User: The target is the ATP-dependent RNA helicase YfmL from Streptococcus oralis. Where does this 82-residue minibinder sit on it?

Target sequence: MQVDQRHRVDMLRKLAHVEDFRGLVFFNSLSDLGSVEEKLQYRDILAVSLASDVNVKFRKVILEKFKDNQLTLLLATDLLARGIDINNLECVVNFDVPRDMETYTHRSGRTGRMGKEGYVITLVTHPEELKKLKKFASVREIVLKNQELYIK

Starting binder: MKLKVKYEKAKELLEKLMKYGILYAGDGLFLIYKDNKAYLAESADGANAVEIKTEIQLRRLVFVLPEFYPVDDENYEEYENQ

Here is the predicted structure of the unmutated complex.
């Protein structure tokens, strides 16, 4: 479990260094979200979570700064994301493979509207996770090289 | 390496808040220190205040909000209208 998280954190860190990368990152658990937020901030990555104990106006400021490219990653669980009015995102990242199709659909629905293409990136560390993900959607491998993303 | 710098920044913010009692954080947000507790509020008198209980909450403030300005009787109204 912790070995899997470290590998996924490294993947996410590398994504965050891609030029102009911005993403809403979904976690299956609050404990993983908190741990990853701390690790990313330690590396000076502009990553902030939306927590339920945040003042309503501050939450709006976080969202505005994310939309204005002043934050790179917005971190959320499915529950935390319910109160977010962010749609038409260029990129959604699943730090964890969604538990079911409904969750995958809800997370993915935040991207790709109004004639613009959107991307859903899912971090996978085990073959069983890939098999599960393929039940939800068509999957294409992404290669990160020289801080650029390539689709195989 | 960067972790120590970020914790010191959050610690510096808390120390500044304790020193001045009220800080304006921009965007109509205020930090308030009262009864040995820190709050994030929407006015200097504590409208819609939420207690800041953890270092994680404090770090988010430092990451998102660029500057924190002391509030006193002379500049109180200037900040309330922003």
């Amino acid at each position: 479990m912790q070995v899997d998280q470290r590998h996924r954190v490294d993947m996410l860190r590398k994504l965050a260094h891609v030029e102009d990368f911005r993403g809403l990152v979904f976690f299956n658990s609050l404990s993983d979200l908190g741990s990853v937020e701390e690790k990313l901030q330690y590396r000076d990555i502009l990553a902030v979570s939306l927590a339920s104990d945040v003042n309503v106006k501050f939450r709006k400021v976080i969202l505005e700064k994310f939309k204005d490219n002043q934050l790179t990653l917005l971190l959320a669980t499915d529950l935390l994301a319910r109160g977010i009015d962010i749609n038409n995102l260029e990129c959604v990242v699943n730090f964890d493979v969604p538990r079911d199709m409904e969750t995958y659909t809800h997370r993915s629905g935040r991207t790709g509207r109004m004639g613009k293409e959107g991307y859903v990136i899912t971090l996978v560390t085990h073959p069983e996770e890939l098999k599960k993900l393929k039940k939800f959607a068509s999957v294409r491998e992404i290669v990160l090289k020289n801080q650029e993303l390539y689709i195989k | 390496m960067k972790l120590k710098v970020k914790y010191e920044k959050a610690k510096e913010l808390l120390e500044k808040l304790m020193k001045y009692g009220i800080l304006y954080a921009g965007d109509g947000l205020f930090l308030i220190y009262k009864d040995n507790k820190a709050y994030l509020a929407e006015s200097a008198d504590g409208a819609n205040a939420v207690e800041i209980k953890t270092e994680i909450q404090l770090r988010r403030l430092v990451f998102v909000l660029p500057e924190f300005y002391p509030v006193d009787d002379e500049n109180y109204e200037e900040y309330e209208n922003q």

Reply: The site spans helix, strand and loop, mixing charged and polar target residues such as E37, Q41, D44, D53, N55 and K57 with hydrophobic ones such as L46, V48 and F58. The binder meets it with its first two helices, its strands and nearby loops. All structures here are computed, so every effect on binding is a prediction, not a measurement.

User: Call the best design so far the template. What does E42K, in a binder loop, do?

Reply: It is expected to reduce affinity. Binder E42 hydrogen-bonds to target N55 and lies against K57, so reversing its charge may cause repulsion. The variant cannot be placed reliably on the target, which leaves that explanation uncertain.

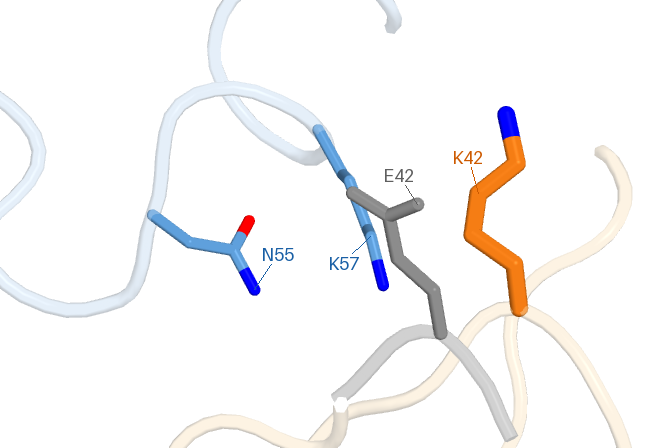
E42K near target N55 and K57, with the old side chain gray, the new one orange and target residues blue. Only one of the repeated predictions is pictured each time, with dashes for its possible hydrogen bonds; the discussion ignores those that don't recur across predictions.

User: What about R59Q, in the binder's second helix?

Reply: It is predicted to be neutral, so R59 stays. Arginine hydrogen-bonds to target Q41, whereas glutamine only grazes it, suggesting that this bond contributes little.

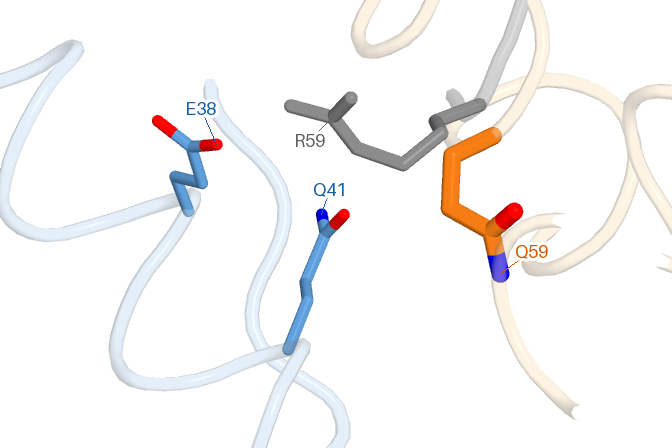
R59Q beside target E38 and Q41.

User: And F63I, in the same helix?

Reply: This variant scores above the template and replaces it. Phenylalanine rests against target Q41, L46 and V48, while isoleucine keeps Q41 and V48. With no contact gained, the benefit may come from a better fit of the compact, branched side chain.

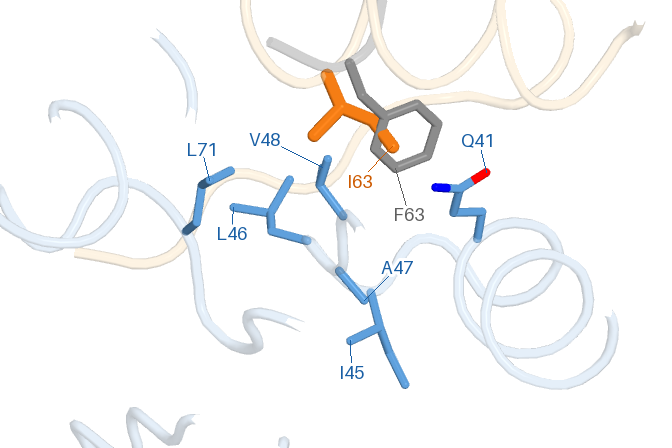
F63I among target Q41, L46, V48 and their neighbours.

User: How does K4S, in the binder's opening loop, fare?

Reply: Predicted binding is about the same, and the change is not kept. Lysine touches target D44, while serine leans on Y42. Elsewhere, gains such as a backbone hydrogen bond from binder K6 to target D44 may offset losses such as that from binder L40 to target N55.

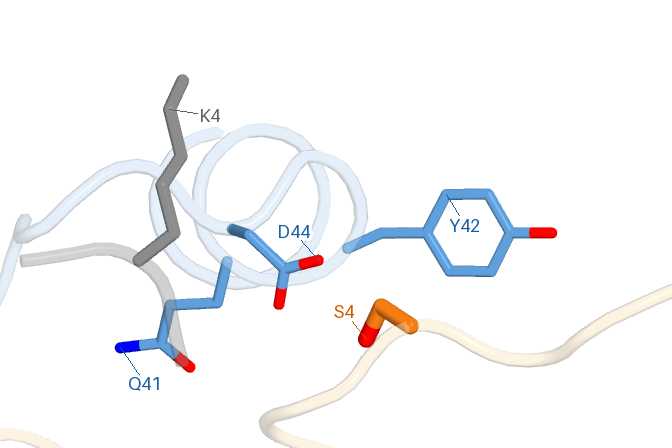
K4S near target Q41, Y42 and D44, with the old binder overlaid on the new pose.

User: What does Y7H do in the first helix?

Reply: The predicted effect is neutral, so Y7 remains. Tyrosine has no consistent target partner in this template, and histidine merely brushes target Y42.

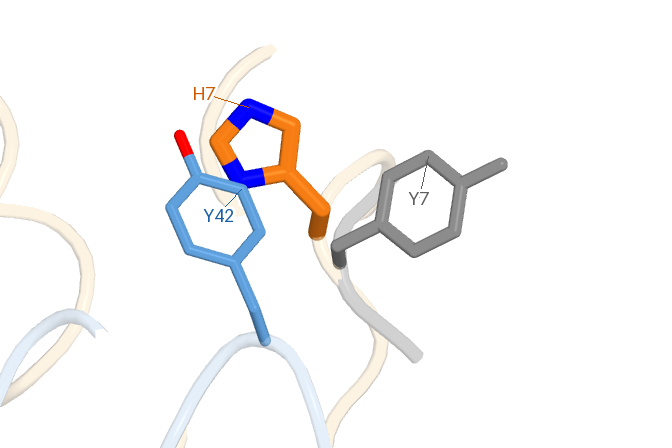
Y7H beside target Y42.

User: Suppose K2I, in the opening loop, comes with L40F, in the third strand?

Reply: Predicted binding is weaker, and both are dropped. Binder K2 hydrogen-bonds to the target backbone at A16 and V18, which isoleucine's side chain cannot do. F40 lies against target N55 and F58 as leucine does, but loses the backbone hydrogen bond to N55. Either change could be responsible.

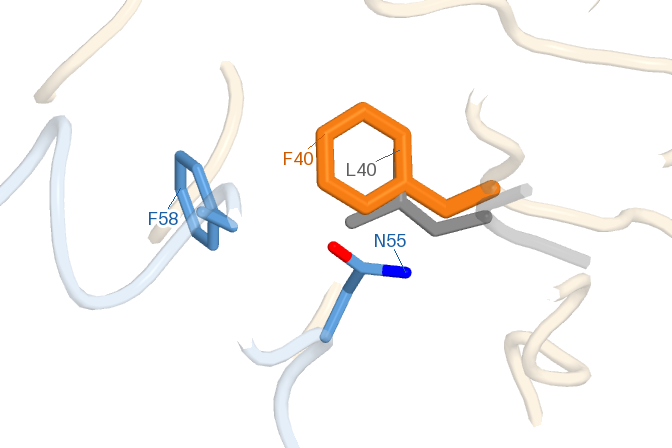
L40F next to target N55 and F58.

User: What happens with R60I, in the second helix?

Reply: It scores far below the template. Binder R60 forms salt bridges with target E37 and D53, hydrogen-bonds to S49, and lies along V48 and F58. Isoleucine keeps only the hydrophobic contacts, and binder Q57 also loses hold of target D53. This acidic spot appears to need arginine's reach and positive charge.

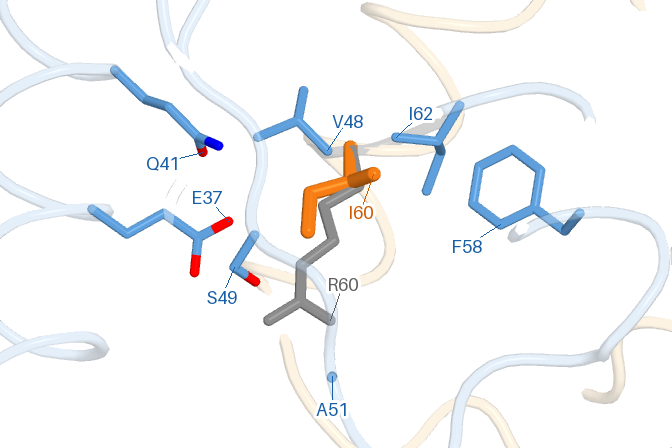
R60I amid target residues including E37, V48, S49 and F58.

User: And V5K, in the first helix?

Reply: It scores level with the template, which keeps V5. Valine only skims target D44 and L46, and lysine skims D44 without forming a salt bridge. A nearby opposite charge is apparently not enough.

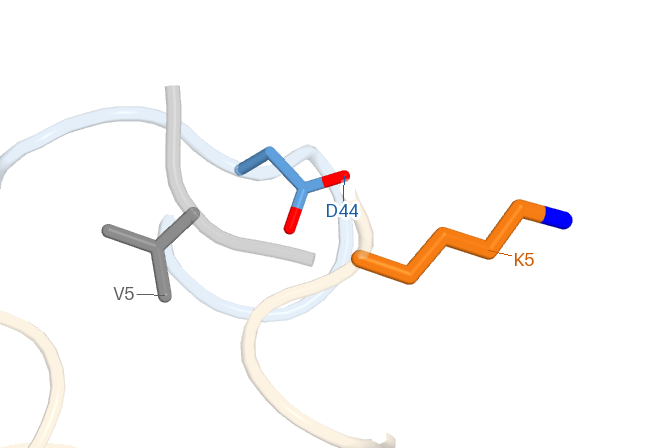
V5K near target D44, with the old binder superimposed on the new pose.

User: What about K4L, back in the opening loop?

Reply: It is predicted to be neutral and is not adopted. Leucine touches target D44 more lightly than lysine does, and binder Q57 loses its hydrogen bond to the backbone of target D53, at no evident cost.

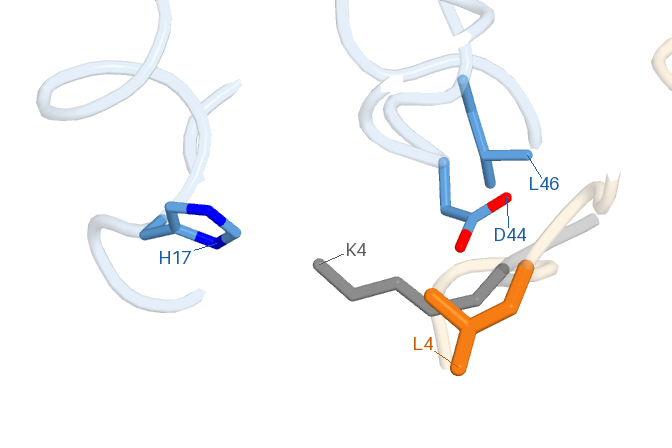
K4L with target H17, D44 and L46.

User: How does K6F, in the first helix, compare?

Reply: It is expected to enhance affinity and joins F63I in the template. Lysine makes only glancing contact with target D44 here, whereas phenylalanine settles against Q41, D44, I45 and L46. The broad ring probably helps by burying more of this surface. Binder R59 also regains its bond to target Q41 and binder I63 reaches target L46, although some contacts lapse, including binder L40's backbone bond to target N55.

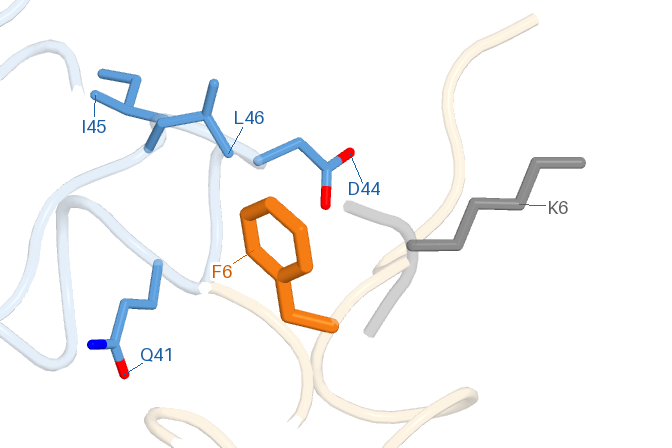
K6F alongside target Q41, D44, I45 and L46.

User: What if Y7W in the first helix is paired with V64T in the second?

Reply: The pair is predicted to be deleterious, so the template stands. Binder Y7 now rests on target Y42, but tryptophan only grazes E38. Binder V64 nestles among target V48, F58, V61, I62 and L71, while threonine loses V48 and L71 and picks up K65. A hydroxyl may suit that hydrophobic patch poorly, but the two effects cannot be separated.

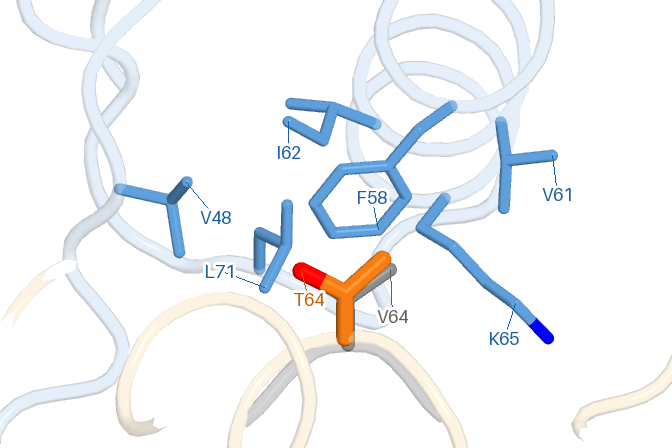
V64T among target V48, F58, V61, I62, K65 and L71.

User: And L3M, in the opening loop?

Reply: Predicted binding is essentially unchanged, so L3 stays. Leucine brushes target D44, and methionine extends that faint contact to Y42 and R43 without settling against them.

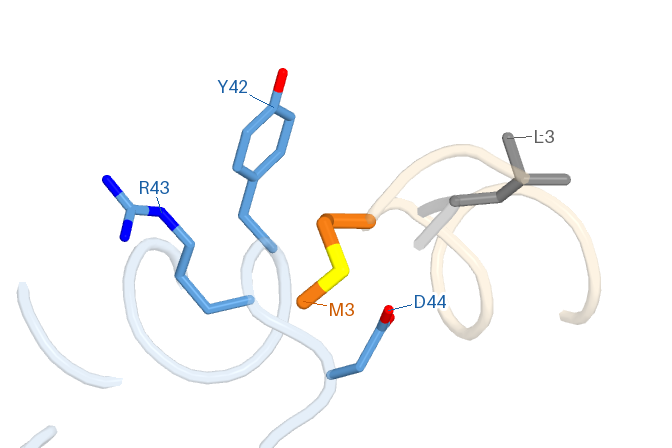
L3M near target Y42, R43 and D44.

User: What about K4S together with Y76V, in the third helix?

Reply: The predicted effect is positive, and both enter the template. Serine keeps the contact that K4 now has with target Y42 and adds a hydrogen bond to D44, while binder L40 recovers its backbone bond to target N55. Neither residue at binder position 76 consistently touches the target. The added bonds may help, but K4S alone is predicted to be neutral on the earlier template, so neither change can take the credit.

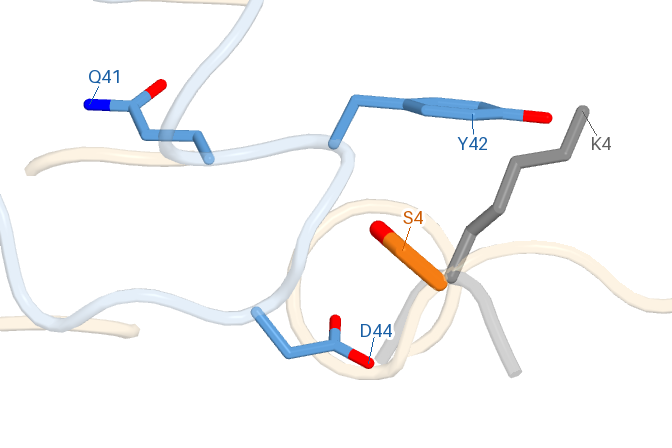
K4S beside target Q41, Y42 and D44.

User: How does V5K do alongside I56H, in the second helix?

Reply: This variant scores below the template and is set aside. Lysine preserves valine's contact and backbone hydrogen bond with target D44. Histidine touches target E37 as isoleucine does and adds a hydrogen bond to it, while binder R59 gains a salt bridge with target E38. However, binder R60 slips off target V48. That loss might outweigh the gains, though the contacts give no clear explanation.

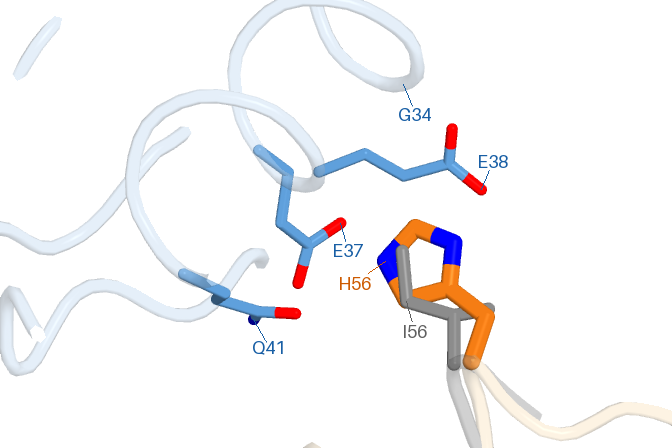
I56H near target G34, E37, E38 and Q41.

User: What does I63L do in the second helix?

Reply: It is expected to reduce affinity, so I63 stays. Both isomers touch target Q41, L46 and V48, but with leucine, binder F6 loses contact with target I45. Since phenylalanine also scores below isoleucine here, branching close to the backbone may fit best.

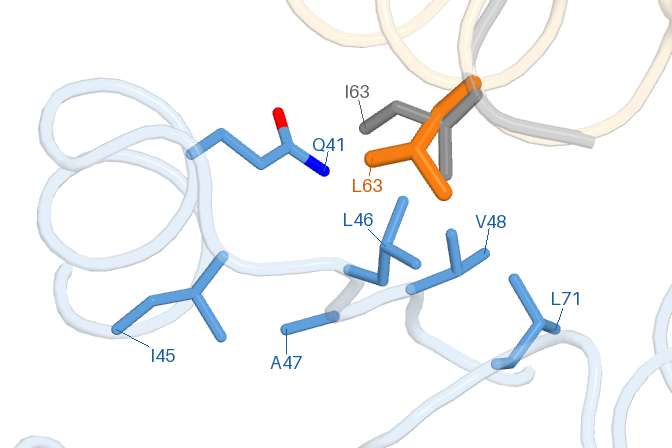
I63L among target Q41, I45, L46, V48 and nearby residues.

User: And L40F by itself, in the third strand?

Reply: The predicted effect is negative, and L40 is retained. Phenylalanine again keeps the contacts with target N55 and F58 but loses the backbone hydrogen bond to N55, perhaps because its bulk shifts the strand. This suggests it also contributes to the earlier result with K2I.

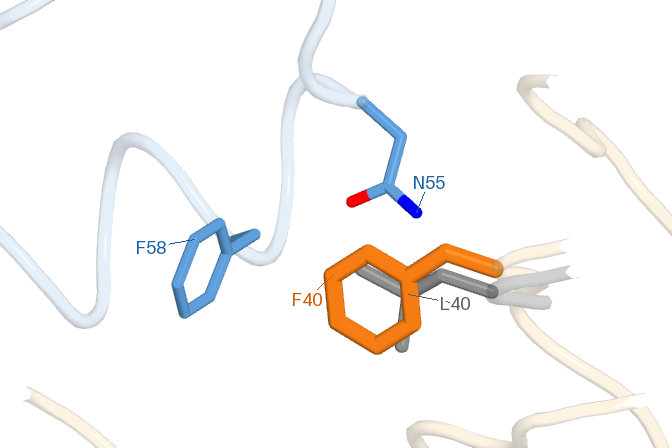
L40F beside target N55 and F58.

User: Which design comes out best overall?

Reply: The template carrying K4S, K6F, F63I and Y76V scores far above the starting binder, and its interface is predicted with confidence.

Final binder: MKLSVFYEKAKELLEKLMKYGILYAGDGLFLIYKDNKAYLAESADGANAVEIKTEIQLRRLVIVLPEFYPVDDENVEEYENQ

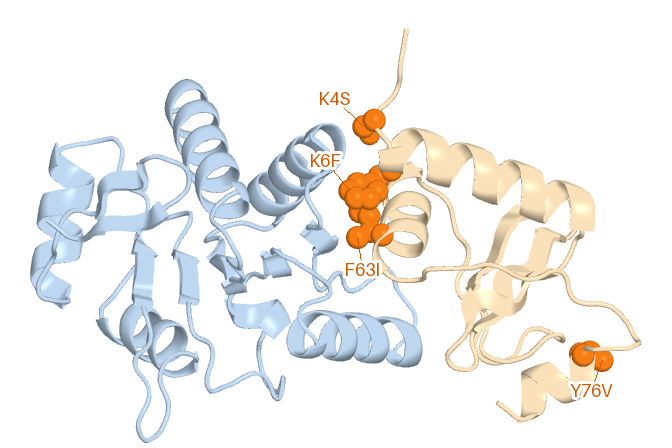
The whole final complex, with the target pale blue, the binder pale orange and side chains that differ from the start as orange spheres.

User: So what does this target want from a binder?

Reply: The predictions favor arginine at binder position 60, bridging target E37 and D53, with hydrophobic residues nearby. They prefer isoleucine at 63 against target L46 and V48, and phenylalanine at 6 across target Q41, D44, I45 and L46. Valine at 64 occupies the hydrophobic patch around target F58, though its importance is not isolated. Near target N55 and K57, they favor leucine at binder position 40 and glutamate at 42.

They argue against removing the charge at binder position 60, reversing it at 42, adding a ring at 40, or treating leucine and isoleucine as interchangeable at 63. Polar replacements at 56 and 64 are suspect, but appear only in paired changes. The single changes at 3, 4, 5, 7 and 59 make little predicted difference, and an extra hydrogen bond or salt bridge does not by itself ensure stronger predicted binding.